# Refining a helical minibinder against a Vibrio Hpt domain

The target is an Hpt domain-containing protein from Vibrio.

Target sequence: MKKPNEDTCVIDYNEVLKRFDDDEHLTLNIIELFFNLTPSEIEEYRSGIKQKNIDKIKNHAHKIKSRLQFLGCFKAAQTFESIEYAAEDGVINWSQISLSMEQLEQLISSAELILKLRLTNE

Starting binder: MSPPEKLSSRVQELENRLRGFIERQKRLIEELKANIKSGKYSEQEAREMRERIEDAKDNIKGGKDFLA

Predicted complex (target, then binder):
Amino acid sequence: MKKPNEDTCVIDYNEVLKRFDDDEHLTLNIIELFFNLTPSEIEEYRSGIKQKNIDKIKNHAHKIKSRLQFLGCFKAAQTFESIEYAAEDGVINWSQISLSMEQLEQLISSAELILKLRLTNE
Amino acid sequence: MSPPEKLSSRVQELENRLRGFIERQKRLIEELKANIKSGKYSEQEAREMRERIEDAKDNIKGGKDFLA
């Protein structure tokens, strides 16, 4: 029987809260902003992948990396950094791109769950 | 009146709150720099203030990049 996947990417709410000086309103506002704005960035990133457009992949990977770093999601941010670095050398890193898509799905779901639990359980 | 306008208004409100956070970080940096320069604090306290300055710089960069 397989144990739970310990590589699951989640937003660690308590770590984000510490980053913003225990300001719960601000913390939830930033997570909500991520949830509302990042899906369109992901679509542009996905479009760049489909087109094999190295500049588009690089630019959107960089933007996504920056948001993940801001939320303290450093492991996932490293995946996007690797993709960005490869793109600067004219290389599409397909294995890291595949991983990044799984991570993004998990992170968006994590943001949604945090918002559901903390905005509706006040 | 329409759902897209209401969602856009909410996003603008959230963006404005993040901009407010960025401005507070800038003010915090100036305050910490002044405290360090004052000489009133121990070396350990000054080191901690310098670490807080670096954290605030990261927050400003991160927030600006988020909004870009």

Every structure and binding outcome described here comes from computational prediction, not from experiment.

## Round 1: Asp65Leu + Phe66Tyr

Both swaps lie near the end of the binder's second helix. Asp65 rests against target Ser66, while Phe66 sits among target Leu33, Phe34, Arg67 and Phe70.

Under this variant, interaction with the target is predicted to be strongly disfavoured, so the starting design remains the incumbent, the best so far. No reliable bound arrangement emerges. A tyrosine hydroxyl may be costly to bury in such greasy surroundings, although Leu65 could also contribute.

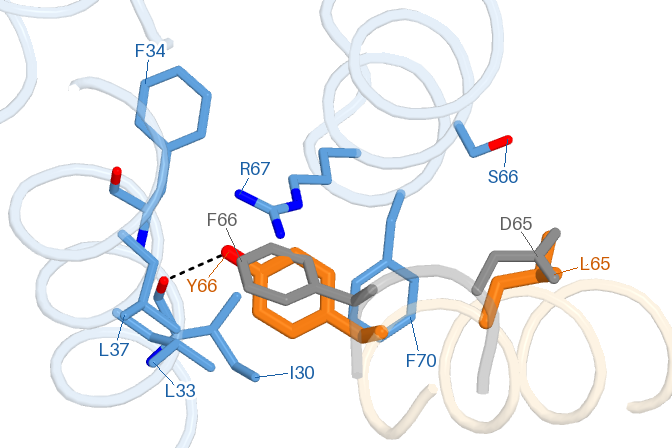
Phe66Tyr + Asp65Leu near target Leu33, Phe34, Ser66 and Phe70, with old side chains gray, new ones orange and target residues blue. Only one of the repeated predictions is pictured each time, with dashes for its possible hydrogen bonds; the text follows the consensus of the predictions, so the two can differ.

## Round 2: Leu14Trp + Asn59Tyr + Phe66Glu

Leu14, on the binder's first helix, touches target Asn29, Glu32 and Leu33. On the second, Asn59 hydrogen-bonds to target Arg19, and Phe66 occupies its largely nonpolar site.

With these swaps, the binder is expected to bind far less strongly, and the incumbent stands. The variant cannot be placed with confidence. Glutamate probably puts a charge where it is hard to accommodate, and the two new aromatic side chains may crowd their neighbours.

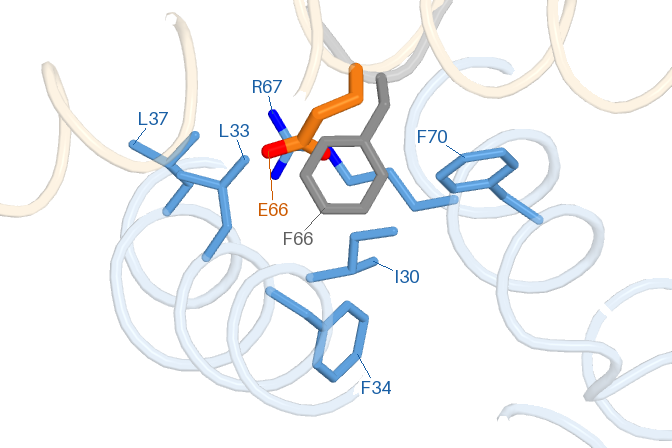
Phe66Glu, laid onto the earlier design's pose, beside target Leu33, Phe34, Arg67 and Phe70.

## Round 3: Gly62Val + Phe66Gln

Binder Gly62, one helical turn before Phe66, only grazes target Phe70, which Phe66 also contacts.

The target is predicted to associate far less readily with this variant than with the incumbent. Val62 meets target Ser66 and Phe70. Gln66 hydrogen-bonds to target Arg67 and the Lys63 backbone, but no longer reaches Leu33 or Phe34. New polar bonds appear to be poor compensation for lost hydrophobic packing.

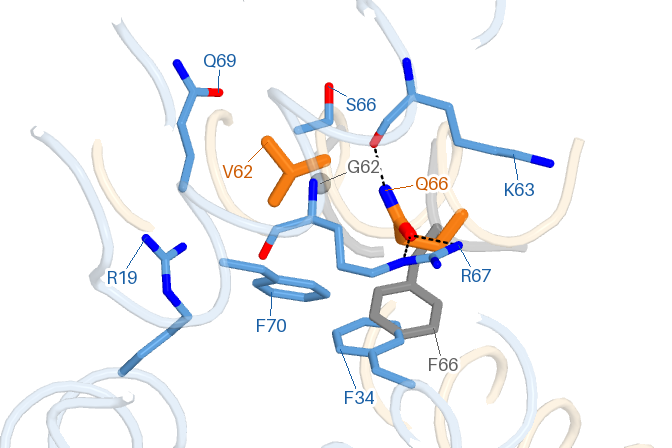
Phe66Gln + Gly62Val with target Phe34, Lys63, Ser66, Arg67 and Phe70.

## Round 4: Val11Thr + Gln25Lys

On the binder's first helix, Val11 leans on target Leu37, and Gln25 has no lasting partner.

This variant is a keeper: it is predicted to bind better and becomes the incumbent. Threonine, branched like valine, preserves the Leu37 contact and adds a hydrogen bond to target Asn36. Lys25 forms a salt bridge with target Asp21, and binder Phe66 gains a backbone hydrogen bond to target Arg67. Adding polar contacts without sacrificing packing plausibly helps, though neither swap can be credited alone.

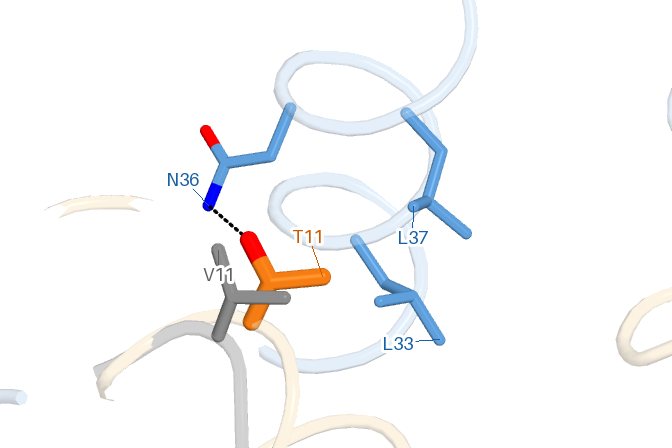
Val11Thr beside target Leu33, Asn36 and Leu37.

## Round 5: Leu14Val + Glu15Leu + Gly63Phe

Binder Leu14 spans target Asn29, Glu32 and Leu33, and its neighbour Glu15 also touches Leu33. Gly63, on the second helix, brushes target Phe70.

Under these swaps, the modelled interaction is heavily disfavoured. Leu15 retains target Leu33 and Phe63 presses on Phe70, but Val14 reaches only Asn29. Binder Thr11 loses target Asn36 and Leu37, and binder Leu18 loses Phe70. Shrinking one side chain while enlarging another may unseat the first helix.

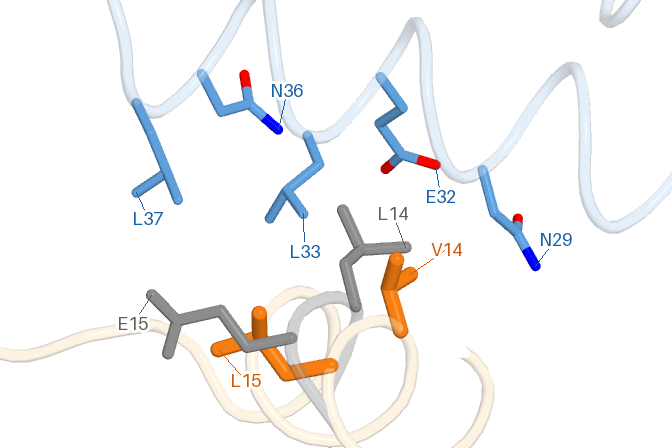
Leu14Val + Glu15Leu facing target Asn29, Glu32, Leu33 and Leu37.

## Round 6: Glu15Val + Gly62Thr

Binder Glu15 lies against target Leu33, while Gly62 skims target Phe70.

Edited this way, the binder is expected to bind less strongly, so neither swap is retained. Val15 still meets target Leu33, and both Thr62 and binder Phe21 now pack against target Phe70. These contacts do not explain the decline, though position 62 may have little room for a side chain.

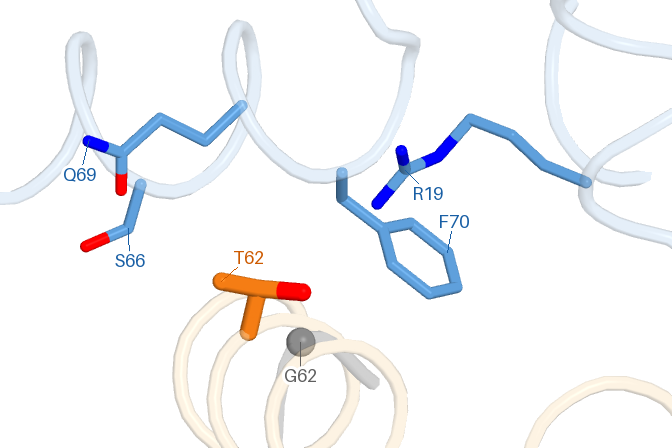
Gly62Thr near target Arg19, Ser66, Gln69 and Phe70.

## Round 7: Leu18Tyr + Arg24Met

Leu18, midway along the binder's first helix, nestles against target Ile30 and Phe70. Arg24 makes only glancing contact with target Leu26.

In the prediction, this variant associates much less readily than the incumbent. Tyr18 touches target Leu26 and Ile30 and hydrogen-bonds to their backbones, but gives up Phe70. Met24 scarcely reaches target Asp21. The likelier problem is a long, polar-tipped ring in a space suited to leucine.

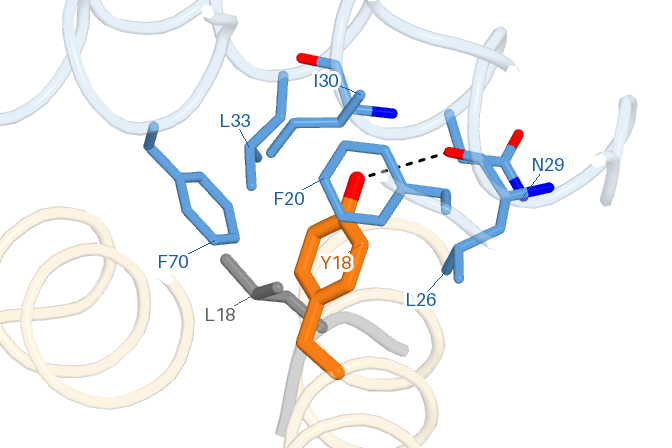
Leu18Tyr among target Phe20, Leu26, Ile30 and Phe70.

## Round 8: Leu18Ile + Lys25Gly

Binder Leu18 contacts target Ile30 and Phe70, and Lys25 pairs with target Asp21.

This variant is dropped, as its computed binding is far worse. With no dependable pose, new contacts cannot be assigned. Isoleucine branches closer to the backbone than leucine and may fit differently, while glycine cannot form the salt bridge and tends to destabilise helices.

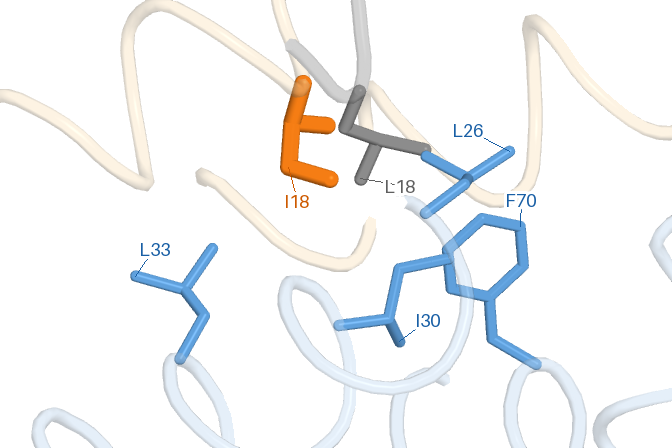
Leu18Ile with target Leu26, Ile30, Leu33 and Phe70.

## Round 9: Glu15Lys + Gly62Ile

In the incumbent, Glu15 touches target Leu33, and Gly62 lies just within reach of target Phe70.

Under this pair of swaps, interaction is predicted to be disfavoured. Lys15 extends across target Leu33 and Leu37, and Ile62 meets target Gln69 and Phe70. Binder Asn59 picks up a hydrogen bond to target Arg19, but Phe66 loses its backbone bond to target Arg67. Bulk at position 62 may nudge the helix end out of place.

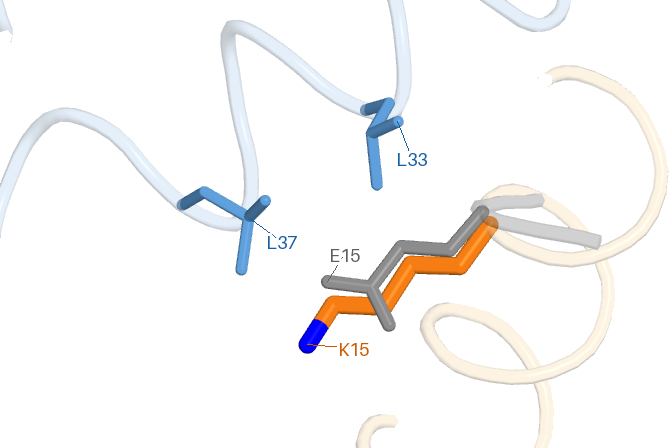
Glu15Lys alongside target Leu33 and Leu37.

## Round 10: Phe21Ser + Lys25Thr + Phe66Asp

On the binder's first helix, Phe21 covers target Phe20 and Leu26, and Lys25 pairs with target Asp21. Binder Phe66 fills the site around target Phe34.

If the binder takes these swaps, it is expected to bind far more weakly, so the incumbent stays. No trustworthy complex is found. Replacing two aromatic rings with small polar or charged groups probably removes much of the hydrophobic surface that holds the partners together.

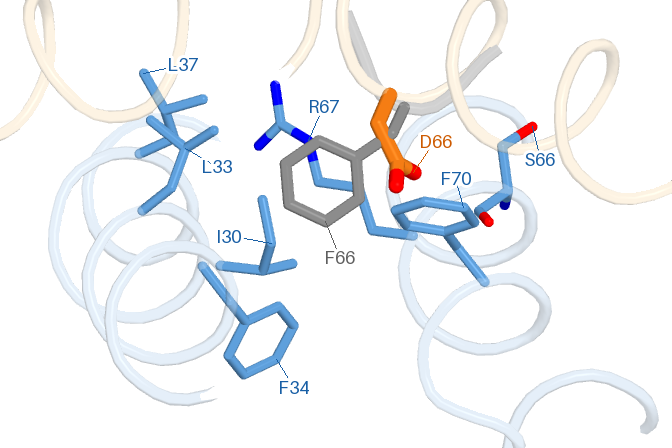
Phe66Asp, superimposed on the earlier design's pose, near target Leu33, Phe34, Arg67 and Phe70.

## Round 11: Arg10Asn + Glu15Val + Lys25Asn

Along the binder's first helix, Arg10 and Lys25 form salt bridges with target Glu32 and Asp21 respectively, and Glu15 touches target Leu33.

The modelled variant associates about as readily as the incumbent, which is kept. Asn10 hydrogen-bonds to target Glu32, Val15 and now binder Leu18 contact target Leu33, and Asn25 finds no regular partner. Neither salt bridge seems indispensable, although gains and losses could be cancelling.

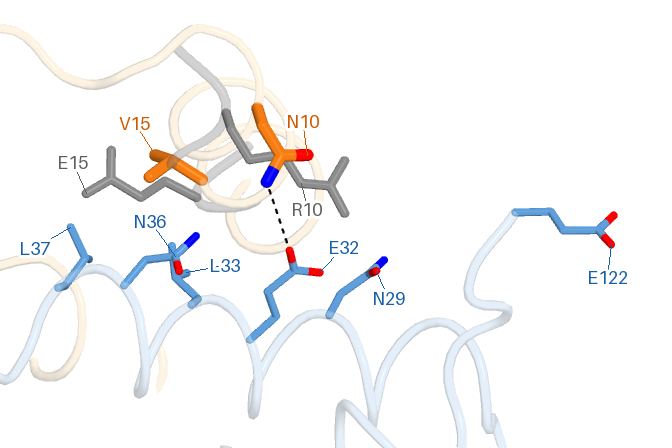
Arg10Asn + Glu15Val opposite target Asn29, Glu32, Leu33 and Leu37.

## Round 12: Arg17Gln + Arg27Ala

Both positions belong to the binder's first helix. Arg17 hydrogen-bonds to target Asn29, whereas Arg27 makes no persistent contact with the target.

This variant is kept as the new incumbent, with better predicted binding. Gln17 preserves the hydrogen bond and also packs against Asn29. Binder Arg10 gains a hydrogen bond to that same residue, and binder Asn59 one to target Arg19. The shorter, neutral glutamine may fit more snugly, but its effect cannot be separated from that of helix-favouring Ala27.

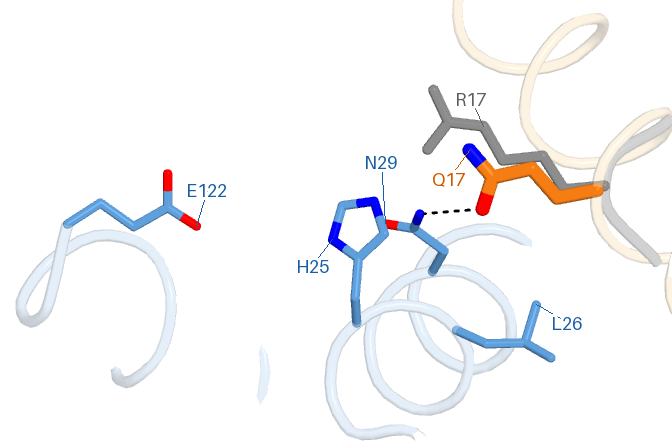
Arg17Gln beside target His25, Leu26 and Asn29.

## Round 13: Phe21Val + Phe66His

Binder Phe21 lies on target Phe20 and Leu26, and Phe66 on target Leu33, Phe34, Arg67 and Phe70.

Under this variant, the computed interaction is sharply disfavoured, and the binder's placement becomes uncertain. Valine is hydrophobic but short, and histidine is aromatic but smaller and more polar than phenylalanine. At least one site seems to need more than a partial likeness to phenylalanine.

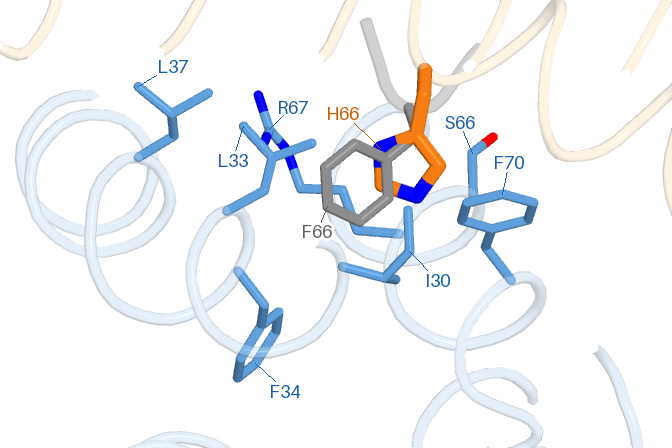
Phe66His among target Leu33, Phe34, Arg67 and Phe70.

## Round 14: Pro4Ala + Ser42Gly + Ile60Val

Pro4 lies early in the binder's first helix, Ser42 in the connecting loop and Ile60 in the second helix. None consistently touches the target.

With these swaps, the binder is predicted to bind more strongly, and all three pass into the incumbent. The new residues make no steady contact either, so the interface does not explain the gain. An effect on the binder's own fold is possible.

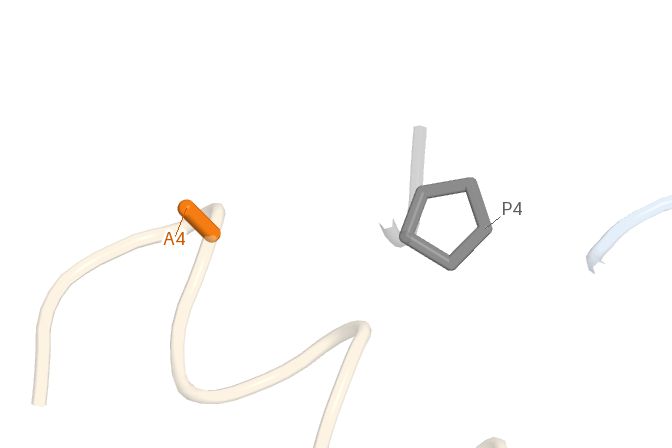
Pro4Ala, with the old binder laid onto the new pose and no target residue near enough to draw.

## Round 15: Leu14Asn + Asn59Gln

Binder Leu14 rests on target Asn29, Glu32 and Leu33, and Asn59 hydrogen-bonds to target Arg19.

The target is expected to associate less readily with this variant than with the incumbent. Asn14 still touches target Asn29 and Leu33 and hydrogen-bonds to Glu32, while Gln59 bonds to the Arg19 backbone. However, binder Arg10 and Thr11 lose their hydrogen bonds to target Asn29 and Asn36, and binder Asp58 loses a salt bridge with Arg19. The new bonds apparently come at the expense of the surrounding network.

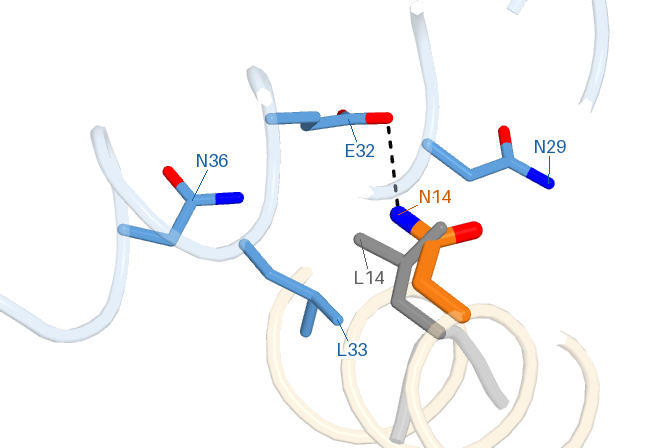
Leu14Asn facing target Asn29, Glu32, Leu33 and Asn36.

## Round 16: Arg10Tyr + Leu14Asn

Binder Arg10 hydrogen-bonds to target Asn29 and forms a salt bridge with Glu32. One turn along, Leu14 touches both, as well as target Leu33.

This variant is discarded, with far worse predicted binding. Asn14 hydrogen-bonds to target Glu32 and the Asn29 backbone, but Tyr10 holds no stable contact. The steeper fall than in round 15 suggests that losing the polar contacts at position 10 adds to the cost of replacing Leu14.

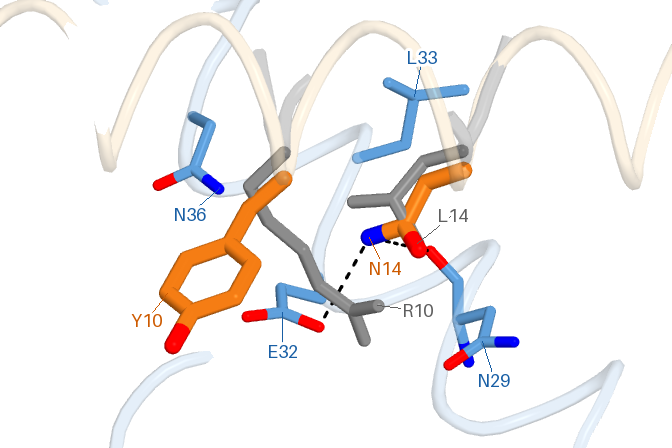
Leu14Asn + Arg10Tyr with target Asn29, Glu32, Leu33 and Asn36.

## Round 17: Met1Gln + Asp55Asn

Met1 is at the binder's amino terminus and Asp55 in its second helix, neither with a regular target partner.

Under this variant, interaction is predicted to be essentially unaffected, and the incumbent stays. Neither new residue engages the target, which probably accounts for the result. Binder Gln17 gains packing against target Asn29 without evident benefit.

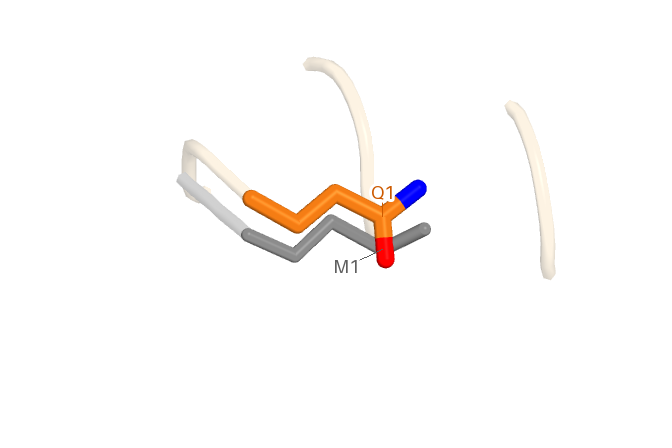
Met1Gln, with no target residue close enough to show.

## Round 18: Gly62Asn + Phe66Met

Binder Gly62 lightly touches target Phe70, and Phe66 sits against target Leu33, Phe34, Arg67 and Phe70.

So edited, the binder is expected to bind far less strongly, and the swaps are rejected. Met66 reaches the same residues as phenylalanine, and Asn62 meets target Ser66 and Phe70. Binder Asp65 gains a hydrogen bond to target Ser66, but Asp58 loses its salt bridge with target Arg19. A flexible chain may fill the site less well than a flat ring, or Asn62 may displace the helix.

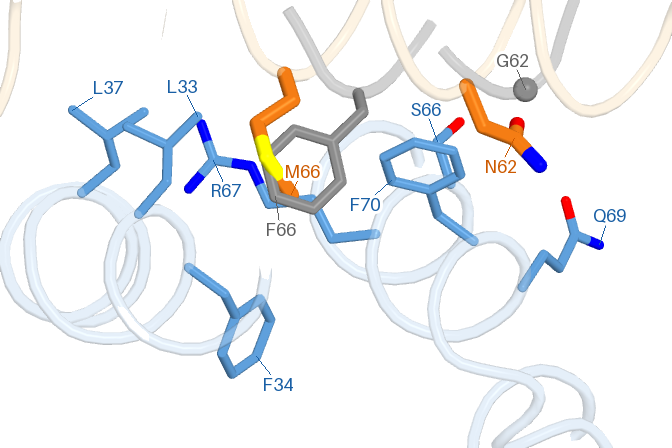
Phe66Met + Gly62Asn near target Leu33, Phe34, Ser66, Arg67 and Phe70.

## What the target wants from a binder

The best design is the incumbent from round 14, carrying Pro4Ala + Val11Thr + Arg17Gln + Gln25Lys + Arg27Ala + Ser42Gly + Ile60Val. It is predicted to bind far better than the starting design, with a confidently modelled interface.

Final binder: MSPAEKLSSRTQELENQLRGFIERKKALIEELKANIKSGKYGEQEAREMRERIEDAKDNVKGGKDFLA

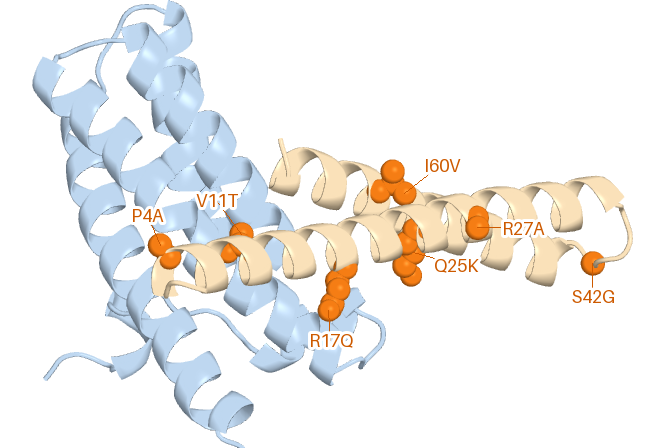
The whole final complex, with the target pale blue, the binder pale orange and side chains that differ from the start as orange spheres.

The predictions favour a hydrophobic centre made of binder Leu14, Leu18, Phe21 and Phe66, covering target Phe20, Leu26, Ile30, Leu33, Phe34 and Phe70. Every variant that alters one of these leucines or phenylalanines fares worse, although each also carries other swaps.

Around this centre, they favour polar side chains matched to nearby partners. Binder Arg10 pairs with target Asn29 and Glu32, Thr11 with target Asn36, Gln17 with target Asn29, and Lys25 with target Asp21, while Asp58 and Asn59 share target Arg19. This rim appears more forgiving, since asparagines at binder positions 10 and 25 are tolerated together with valine at 15. Positions away from the interface are also worth exploring.

On this evidence, avoid shrinking, reshaping or adding polarity to the binder's central hydrophobic residues, especially Phe66, and avoid adding bulk at Gly62 or Gly63 beside target Phe70. The predictions favour new contacts that leave the existing hydrophobic fit intact.